Substitutions in a minibinder against an Aha1-like domain

The target was an Activator of Hsp90 ATPase homologue 1/2-like C-terminal domain-containing protein, with this sequence: MMLDPKTDLSFTRRLAAPRALIWECWTSPDHIPHFFIPAPHQVTRCDIDLRVGGRFNTTFLVEGQEMENTGVYLEVVPQTRLVFTDGYSEGWKPAPDPFMTAILDLEDDGAGGTLYTATARHRSPEARKSHEDMGFHDGWGTVADQLERYAQSLS

The starting design was a minibinder of 67 residues: SERARELQREAVELAKEAREAPDEEVSRLIRELISLVKEYAREIGAKGFSSFSFLLLYYLLNIEAGR

This is the structural model for those sequences.
Amino acid sequence: MMLDPKTDLSFTRRLAAPRALIWECWTSPDHIPHFFIPAPHQVTRCDIDLRVGGRFNTTFLVEGQEMENTGVYLEVVPQTRLVFTDGYSEGWKPAPDPFMTAILDLEDDGAGGTLYTATARHRSPEARKSHEDMGFHDGWGTVADQLERYAQSLS
Amino acid sequence: SERARELQREAVELAKEAREAPDEEVSRLIRELISLVKEYAREIGAKGFSSFSFLLLYYLLNIEAGR
Repeated sequence: MMLDPKTDLSFTRRLAAPRALIWECWTSPDHIPHFFIPAPHQVTRCDIDLRVGGRFNTTFLVEGQEMENTGVYLEVVPQTRLVFTDGYSEGWKPAPDPFMTAILDLEDDGAGGTLYTATARHRSPEARKSHEDMGFHDGWGTVADQLERYAQSLS
Repeated sequence: SERARELQREAVELAKEAREAPDEEVSRLIRELISLVKEYAREIGAKGFSSFSFLLLYYLLNIEAGR
């Protein structure tokens, strides 16, 4: 994938878990709640239709309030690449104010683990700057930490 | 708009405050943050499929990463 420095934020990290297991975690409704949001907040519903244009919908419970997330997958390459966005809902219905497109690239690290690249692509340089100022690297790094620990607990 | 930018700045600062706050204050600060995110949504005229859930997820990850 070609990064655009004007719109993209990205990092690459080694995760000590096999690529197939990382893929399973990201694509299973049963696994998503264990790493996708930090404790003590919860994912109370995860609804996945794993195909291009299929839904990726979650419900968060945060401080007693439920909040709905709606999105679709744009690319699904087993164990290799997962792309999703809040720019549409199922049926290709455009969202009025999309935040980003997330691009996950997975490669074997040559030692039984995963070379994990997470990219957030934004609709403008201003949106990219805003996301960076909110702490993209810390936030998405925390997801990667939680994912690694969770995946290790499955093996 | 200028109001939307102000709300974003306030949300960023509130998230930073929550990141550093004593445990007994974090819940209150997160509730304030949720309120700011909802106000931002109204300010920009957002309906339905909202980017605010990813924005909120992002704030929560940032807050908890610092704790």

The site centered on a largely hydrophobic stretch of the target that included Phe36, Ile37, Phe60, Met67, Phe99, Met134 and Trp140. The binder laid its third helix there, while Arg19 on its first helix and Arg31 on its second formed salt bridges with target Asp138 and Glu63, respectively. All structures and binding effects described here were predicted by computation, and none was measured. Each trial was compared with the baseline, meaning the best design up to that point.

1. In the F49G, S53D variant, predicted recognition of the target was intact. Both positions lay in the loop before the binder's third helix. Phe49 had made no consistent contact, whereas Gly49 hydrogen bonded through its backbone to target Thr70. Ser53 had rested on target Asn69, and Asp53 lay against Met67 and Glu68 instead. Binder Leu55 lost contact with target Met134 as Asn62 began packing on it. The exchange brought no net gain, so the starting design remained the baseline.

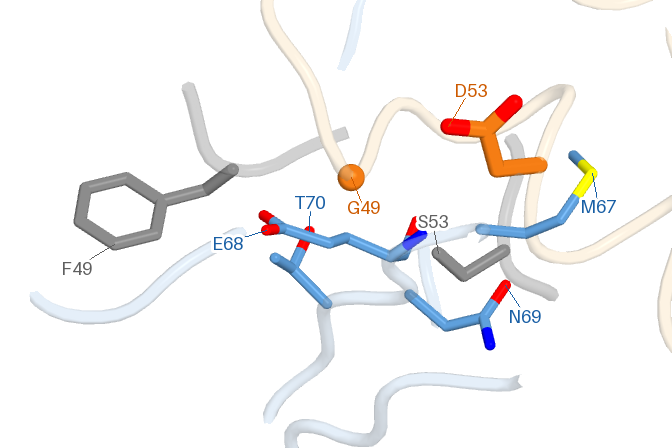
F49G and S53D near target Met67, Glu68, Asn69 and Thr70, with the old binder laid onto the new pose, old side chains gray, new ones orange and target residues blue. Dashes in these pictures mark polar contacts in a single prediction; the text goes by what most predictions agree on, which may be fewer bonds.

2. The R19Q, L55Q variant's modelled binding underperformed the baseline. Binder Arg19 had paired with target Asp138, and Leu55, on the third helix, had packed against target Phe99 and Met134. The variant could not be placed reliably, so its contacts were unknown. Glutamine removed a charge at one position and brought a polar amide to a hydrophobic patch at the other, and either change could have been responsible.

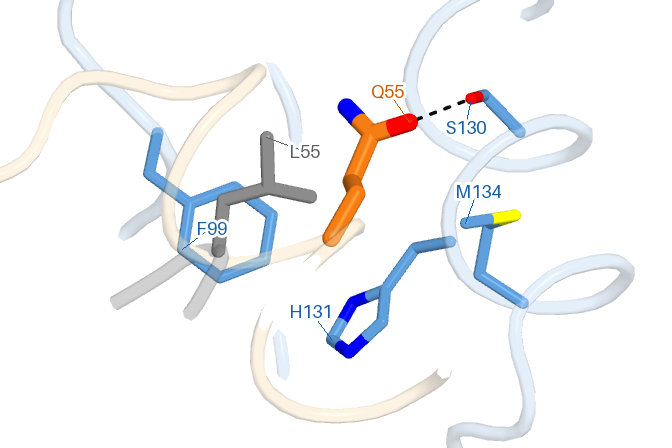
L55Q with target Phe99, Ser130, His131 and Met134.

3. In silico, the I30K, S51V, L61M variant's affinity declined relative to the baseline. Binder Ile30, on the second helix, had touched target Glu63, and loop residue Ser51 had touched Phe99. Leu61, on the third helix, had nestled among target Pro38, Gly139, Thr142 and Val143. Lysine near a glutamate might seem attractive, but no dependable pose emerged, and the cost could not be assigned to any one substitution.

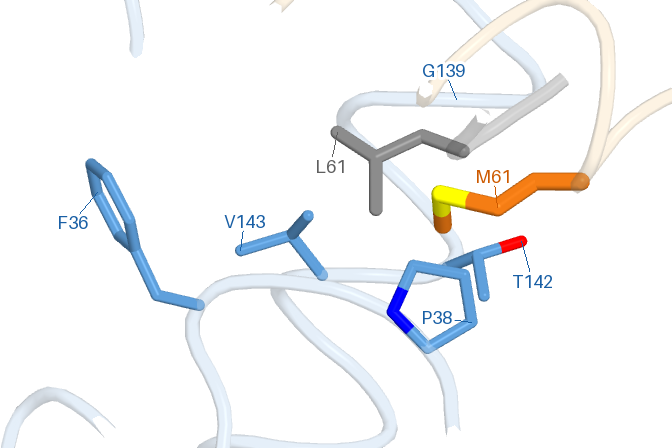
L61M with target Phe36, Pro38, Gly139, Thr142 and Val143.

4. For the Y59V variant, computed binding was on par with that of the baseline. Tyr59, on the binder's third helix, had packed against target Met134, and the smaller valine did the same. A modest hydrophobic group apparently sufficed, with no need for the ring or its hydroxyl. The substitution was not carried forward.

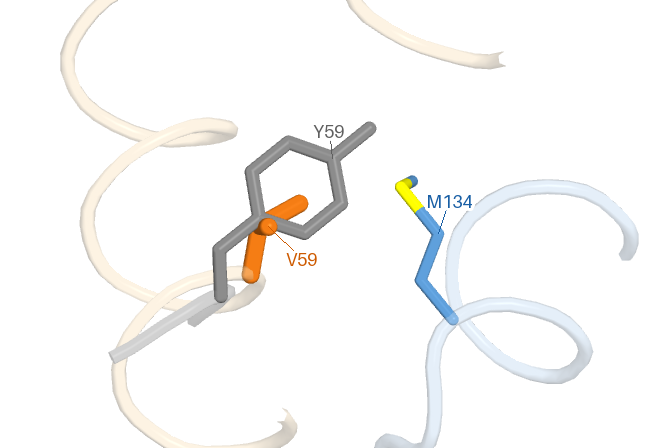
Y59V beside target Met134.

5. In the R19K, R31Q variant, predicted recognition of the target was poorer. These binder arginines had made the salt bridges to target Asp138 and Glu63. Lysine kept the charge but had less reach and fewer hydrogen-bonding options, while glutamine was neutral. Weakened charge pairing was a plausible cause, although there was no trustworthy pose in which to check it.

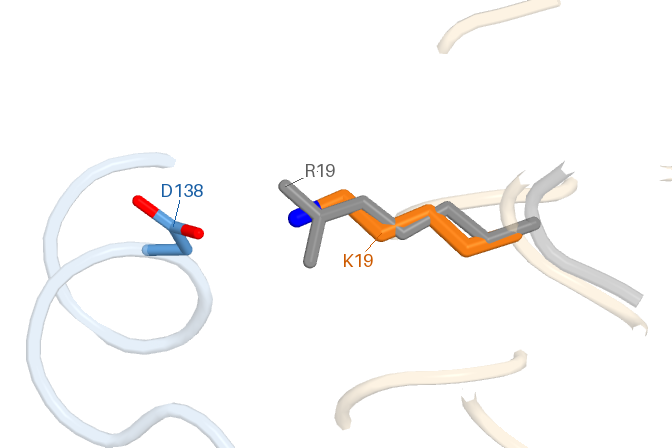
R19K near target Asp138, with the variant laid onto the earlier design's pose.

6. The R31Q, L61R variant's modelled binding fell short of the baseline. The binder again gave up the charge that paired with target Glu63, and it gained a charged side chain where Leu61 had packed against target Pro38 and Val143. Burying a charge in such surroundings is usually costly. The binding arrangement was left uncertain, however, and R31Q, shared with the previous trial, might also have contributed.

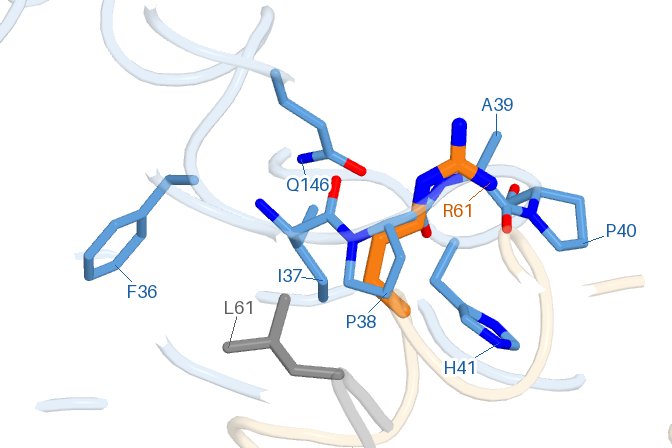
L61R near target Phe36, Ile37, Pro38, His41 and Gln146, with the variant laid onto the earlier design's pose.

7. In silico, the F54H variant's affinity was level with the baseline. Phe54, at the start of the binder's third helix, had packed against target Phe84, Asp86, Phe99 and Met100. Histidine instead touched target Asn69 and hydrogen bonded to Asp86, while binder Ile44 lost contact with target Asp97. The polar interaction seemed to offset the lost hydrophobic packing, and the baseline kept Phe54.

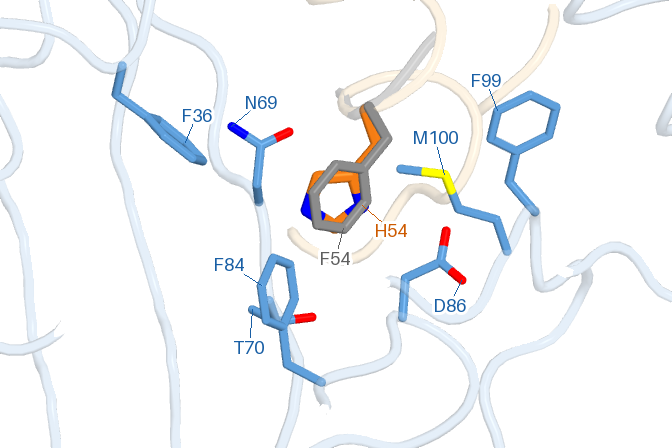
F54H among target Asn69, Phe84, Asp86, Phe99 and Met100.

8. For the F52A, L61W variant, computed binding was stronger than that of the baseline. Binder loop residue Phe52 had only grazed target Asp97, and alanine made no lasting contact. Trp61 kept the leucine's partners, extended to target Phe36, Ile37 and Gln146, and hydrogen bonded to the Phe36 backbone. Binder Ser50 also gained a hydrogen bond to target Thr70. The broad indole ring, with its NH donor, was the likelier source of the gain, though it was not tested alone. This variant became the baseline.

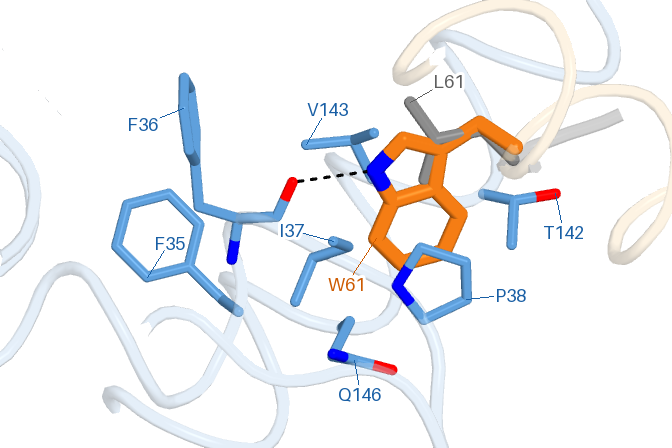
L61W with target Phe36, Ile37, Pro38, Thr142, Val143 and Gln146.

9. In the L57F variant, predicted recognition of the target was far poorer. Leu57, on the binder's third helix, had fitted against target Phe36, Ile37 and Phe60. Phenylalanine kept the aromatic partners but lost Ile37, and binder Ser53 and Leu60 lost their respective contacts with target Phe60 and Pro38. Since the replacement was still hydrophobic, shape was the probable problem: a flat, rigid ring seemed unable to settle where the branched leucine had.

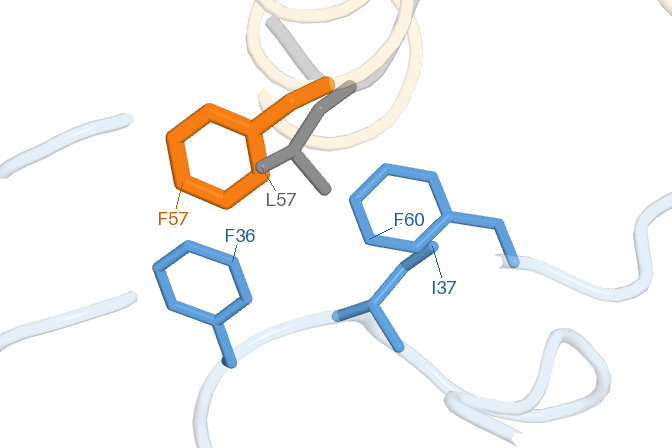
L57F with target Phe36, Ile37 and Phe60.

10. The L56F, Y58N, L60I variant's modelled binding outperformed the baseline. All three positions lay on the binder's third helix. Phe56 retained the leucine's contact with target Met67 and added Val62. Tyr58 had been packing against target Phe99, His131 and Trp140, whereas Asn58 stayed on Phe99 and hydrogen bonded to the other two, whose ring nitrogens suit an amide partner. Ile60 kept target Ile37, His41 and Val62 but gave up Pro38. No substitution could be credited separately, and all three entered the baseline.

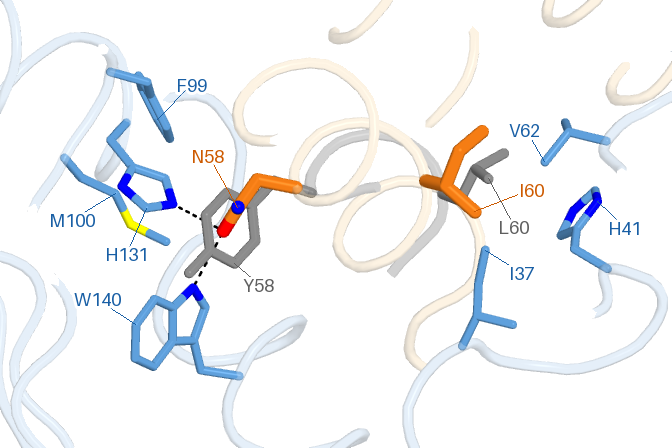
Y58N and L60I with target Ile37, His41, Val62, Phe99, His131 and Trp140.

11. In silico, the S27K, I44D, N62Y variant's affinity declined relative to the baseline. On the binder's second helix, Lys27 touched target Glu63 without the serine's hydrogen bond, and Asp44 exchanged packing on target Pro96 for a position near the like-charged Asp97. On the third helix, Tyr62 still touched target Met134 and Gly135 but lost the asparagine's hydrogen bond to the Met134 backbone. Binder Lys16 and Arg19 also stopped packing on that methionine. Charge repulsion and added bulk were both plausible causes.

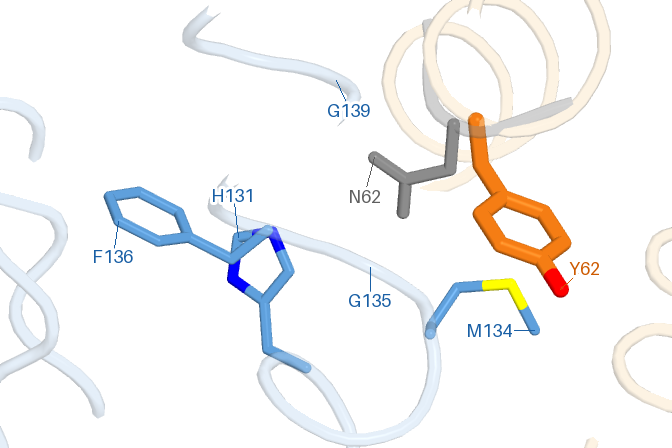
N62Y near target His131, Met134, Gly135, Phe136 and Gly139.

12. For the L55I, L57F, A65Q variant, computed binding was much weaker than that of the baseline. Binder Leu55 had contacted target Phe99, Leu57 had occupied the Phe36, Ile37 and Phe60 patch, and Ala65, just beyond the third helix, had touched Asp138. No credible pose was found. L57F had been very damaging alone and may have accounted for the result, so little could be learned about the other two substitutions.

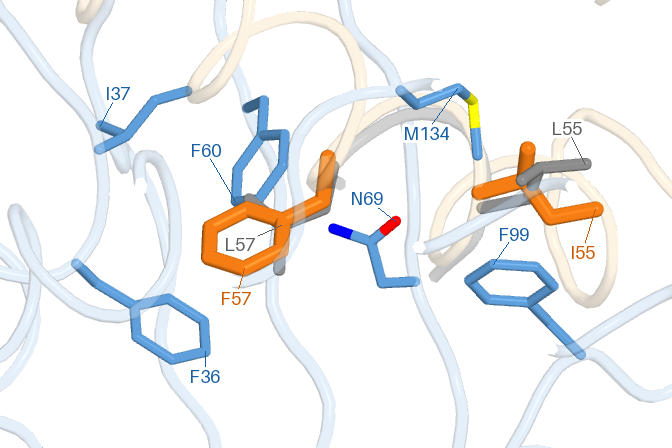
L57F and L55I with target Phe36, Ile37, Phe60, Asn69, Phe99 and Met134.

13. In the R31Y, A65N variant, predicted recognition of the target was far poorer. Tyrosine could not reproduce binder Arg31's salt bridge to target Glu63, and asparagine was larger and more polar than the alanine that had rested on target Asp138. The variant's position on the target was unresolved. Both sites had been altered in earlier unfavorable trials, but always alongside other changes, so either could have mattered.

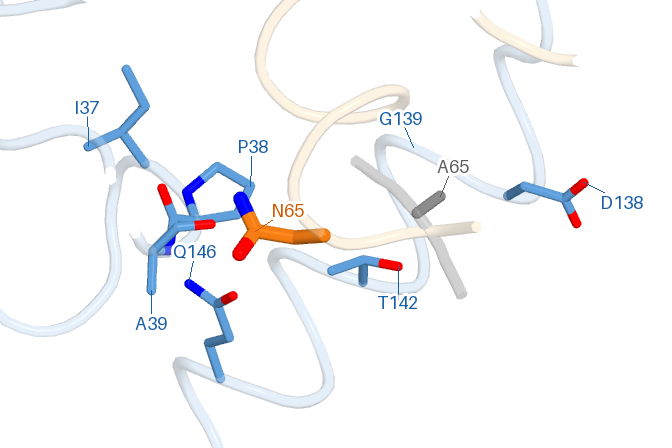
A65N near target Pro38, Ala39, Asp138, Gly139 and Thr142, with the variant laid onto the earlier design's pose.

14. The L57K variant's modelled binding underperformed the baseline by a wide margin. The binder's lysine left target Phe36, Ile37 and Phe60, lying against Met67 instead and hydrogen bonding to Asn69 and the Glu68 backbone. These polar contacts apparently could not repay the loss of hydrophobic packing. Together with L57F, this suggested that the patch required both a nonpolar side chain and a close fit.

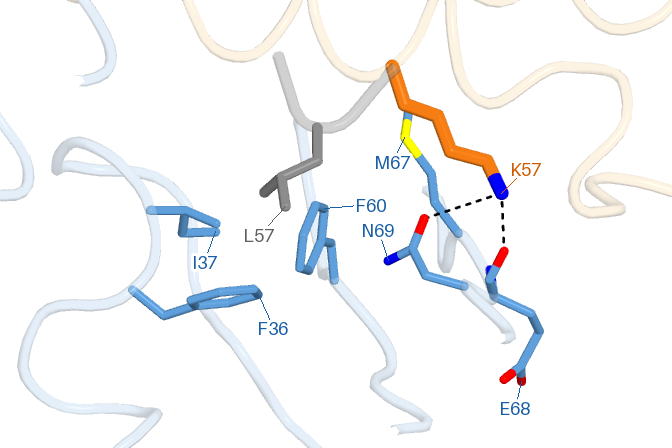
L57K with target Phe36, Ile37, Phe60, Met67, Glu68 and Asn69.

15. In silico, the N62G variant's affinity improved over the baseline. Asn62, on the binder's third helix, had packed on target Met134 and Gly135 and hydrogen bonded to the Met134 backbone. Glycine only brushed this surface, yet binder Leu55 regained contact with target Met134, and Asn58 now packed against His131. Removing the side chain may have let the helix seat better, a reading consistent with the poorer variant that carried Tyr62. N62G joined the baseline.

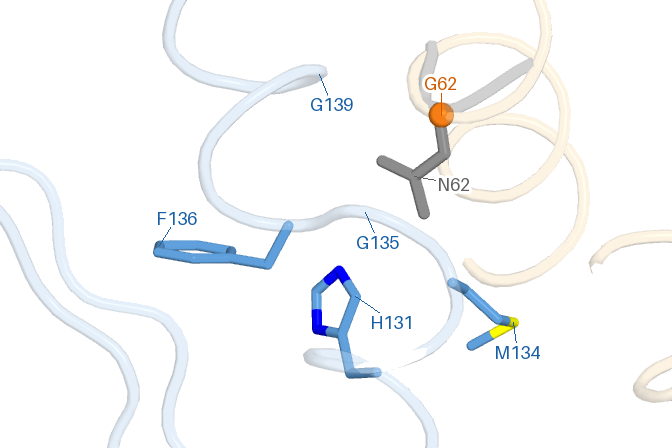
N62G near target His131, Met134, Gly135, Phe136 and Gly139.

16. For the S50Y, F56I, Y59M variant, computed binding was weaker than that of the baseline. In the binder's loop, Tyr50 reached target Pro96, where the serine had held no stable contact. Ile56 kept target Met67 but lost the phenylalanine's contact with Val62, and Met59 touched Met134 as the tyrosine had. Because position 59 had tolerated valine, reduced packing at 56 was a reasonable suspect, though Tyr50 and Met59 could not be cleared.

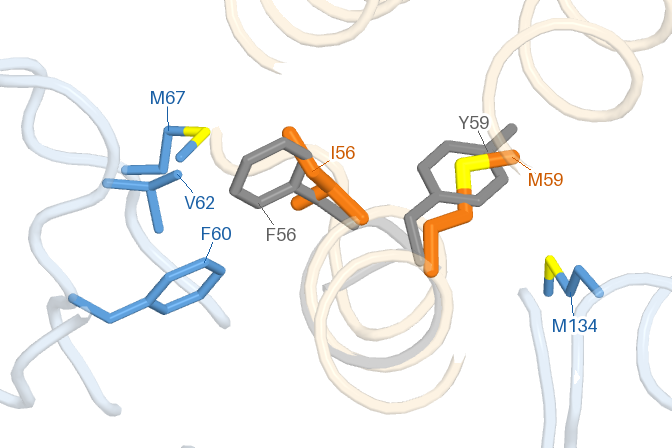
F56I and Y59M with target Phe60, Val62, Met67 and Met134.

The best design overall came from trial 15 and carried F52A, L56F, Y58N, L60I, L61W and N62G. It had a confidently modelled interface and was predicted to bind far better than the start. Its sequence was: SERARELQREAVELAKEAREAPDEEVSRLIRELISLVKEYAREIGAKGFSSASFLFLNYIWGIEAGR

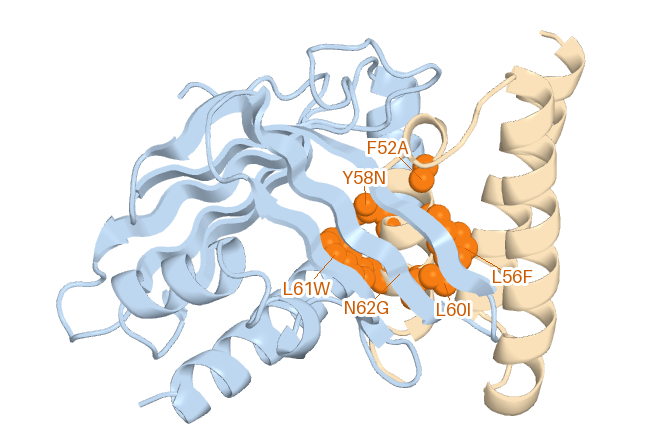
The final complex, with the target pale blue, the binder pale orange and side chains that differ from the start shown as orange spheres.

The predictions favored a binder whose third helix carried the interface. The clearest preference was for leucine at binder position 57, against target Phe36, Ile37 and Phe60, where both an aromatic ring and a charge were very costly. Glycine was preferred at 62, facing target Met134 and Gly135, even at the price of a hydrogen bond.

Other favored residues arrived in combination. Binder Trp61 covered target Pro38 and Val143 and bonded to the Phe36 backbone, Asn58 bonded to His131 and Trp140, Phe56 spanned Val62 and Met67, and Ile60 met Ile37 and His41. Binder positions 54 and 59 were more permissive, accepting histidine and valine, respectively, in the starting design.

On less direct evidence, the predictions also favored keeping binder Arg19 and Arg31 opposite target Asp138 and Glu63, leucine at 55 against Phe99 and Met134, and a small alanine at 65. They argued against placing an acidic residue near target Asp97, adding bulk at binder position 62, or bringing a charge into the hydrophobic sites at 57 and 61.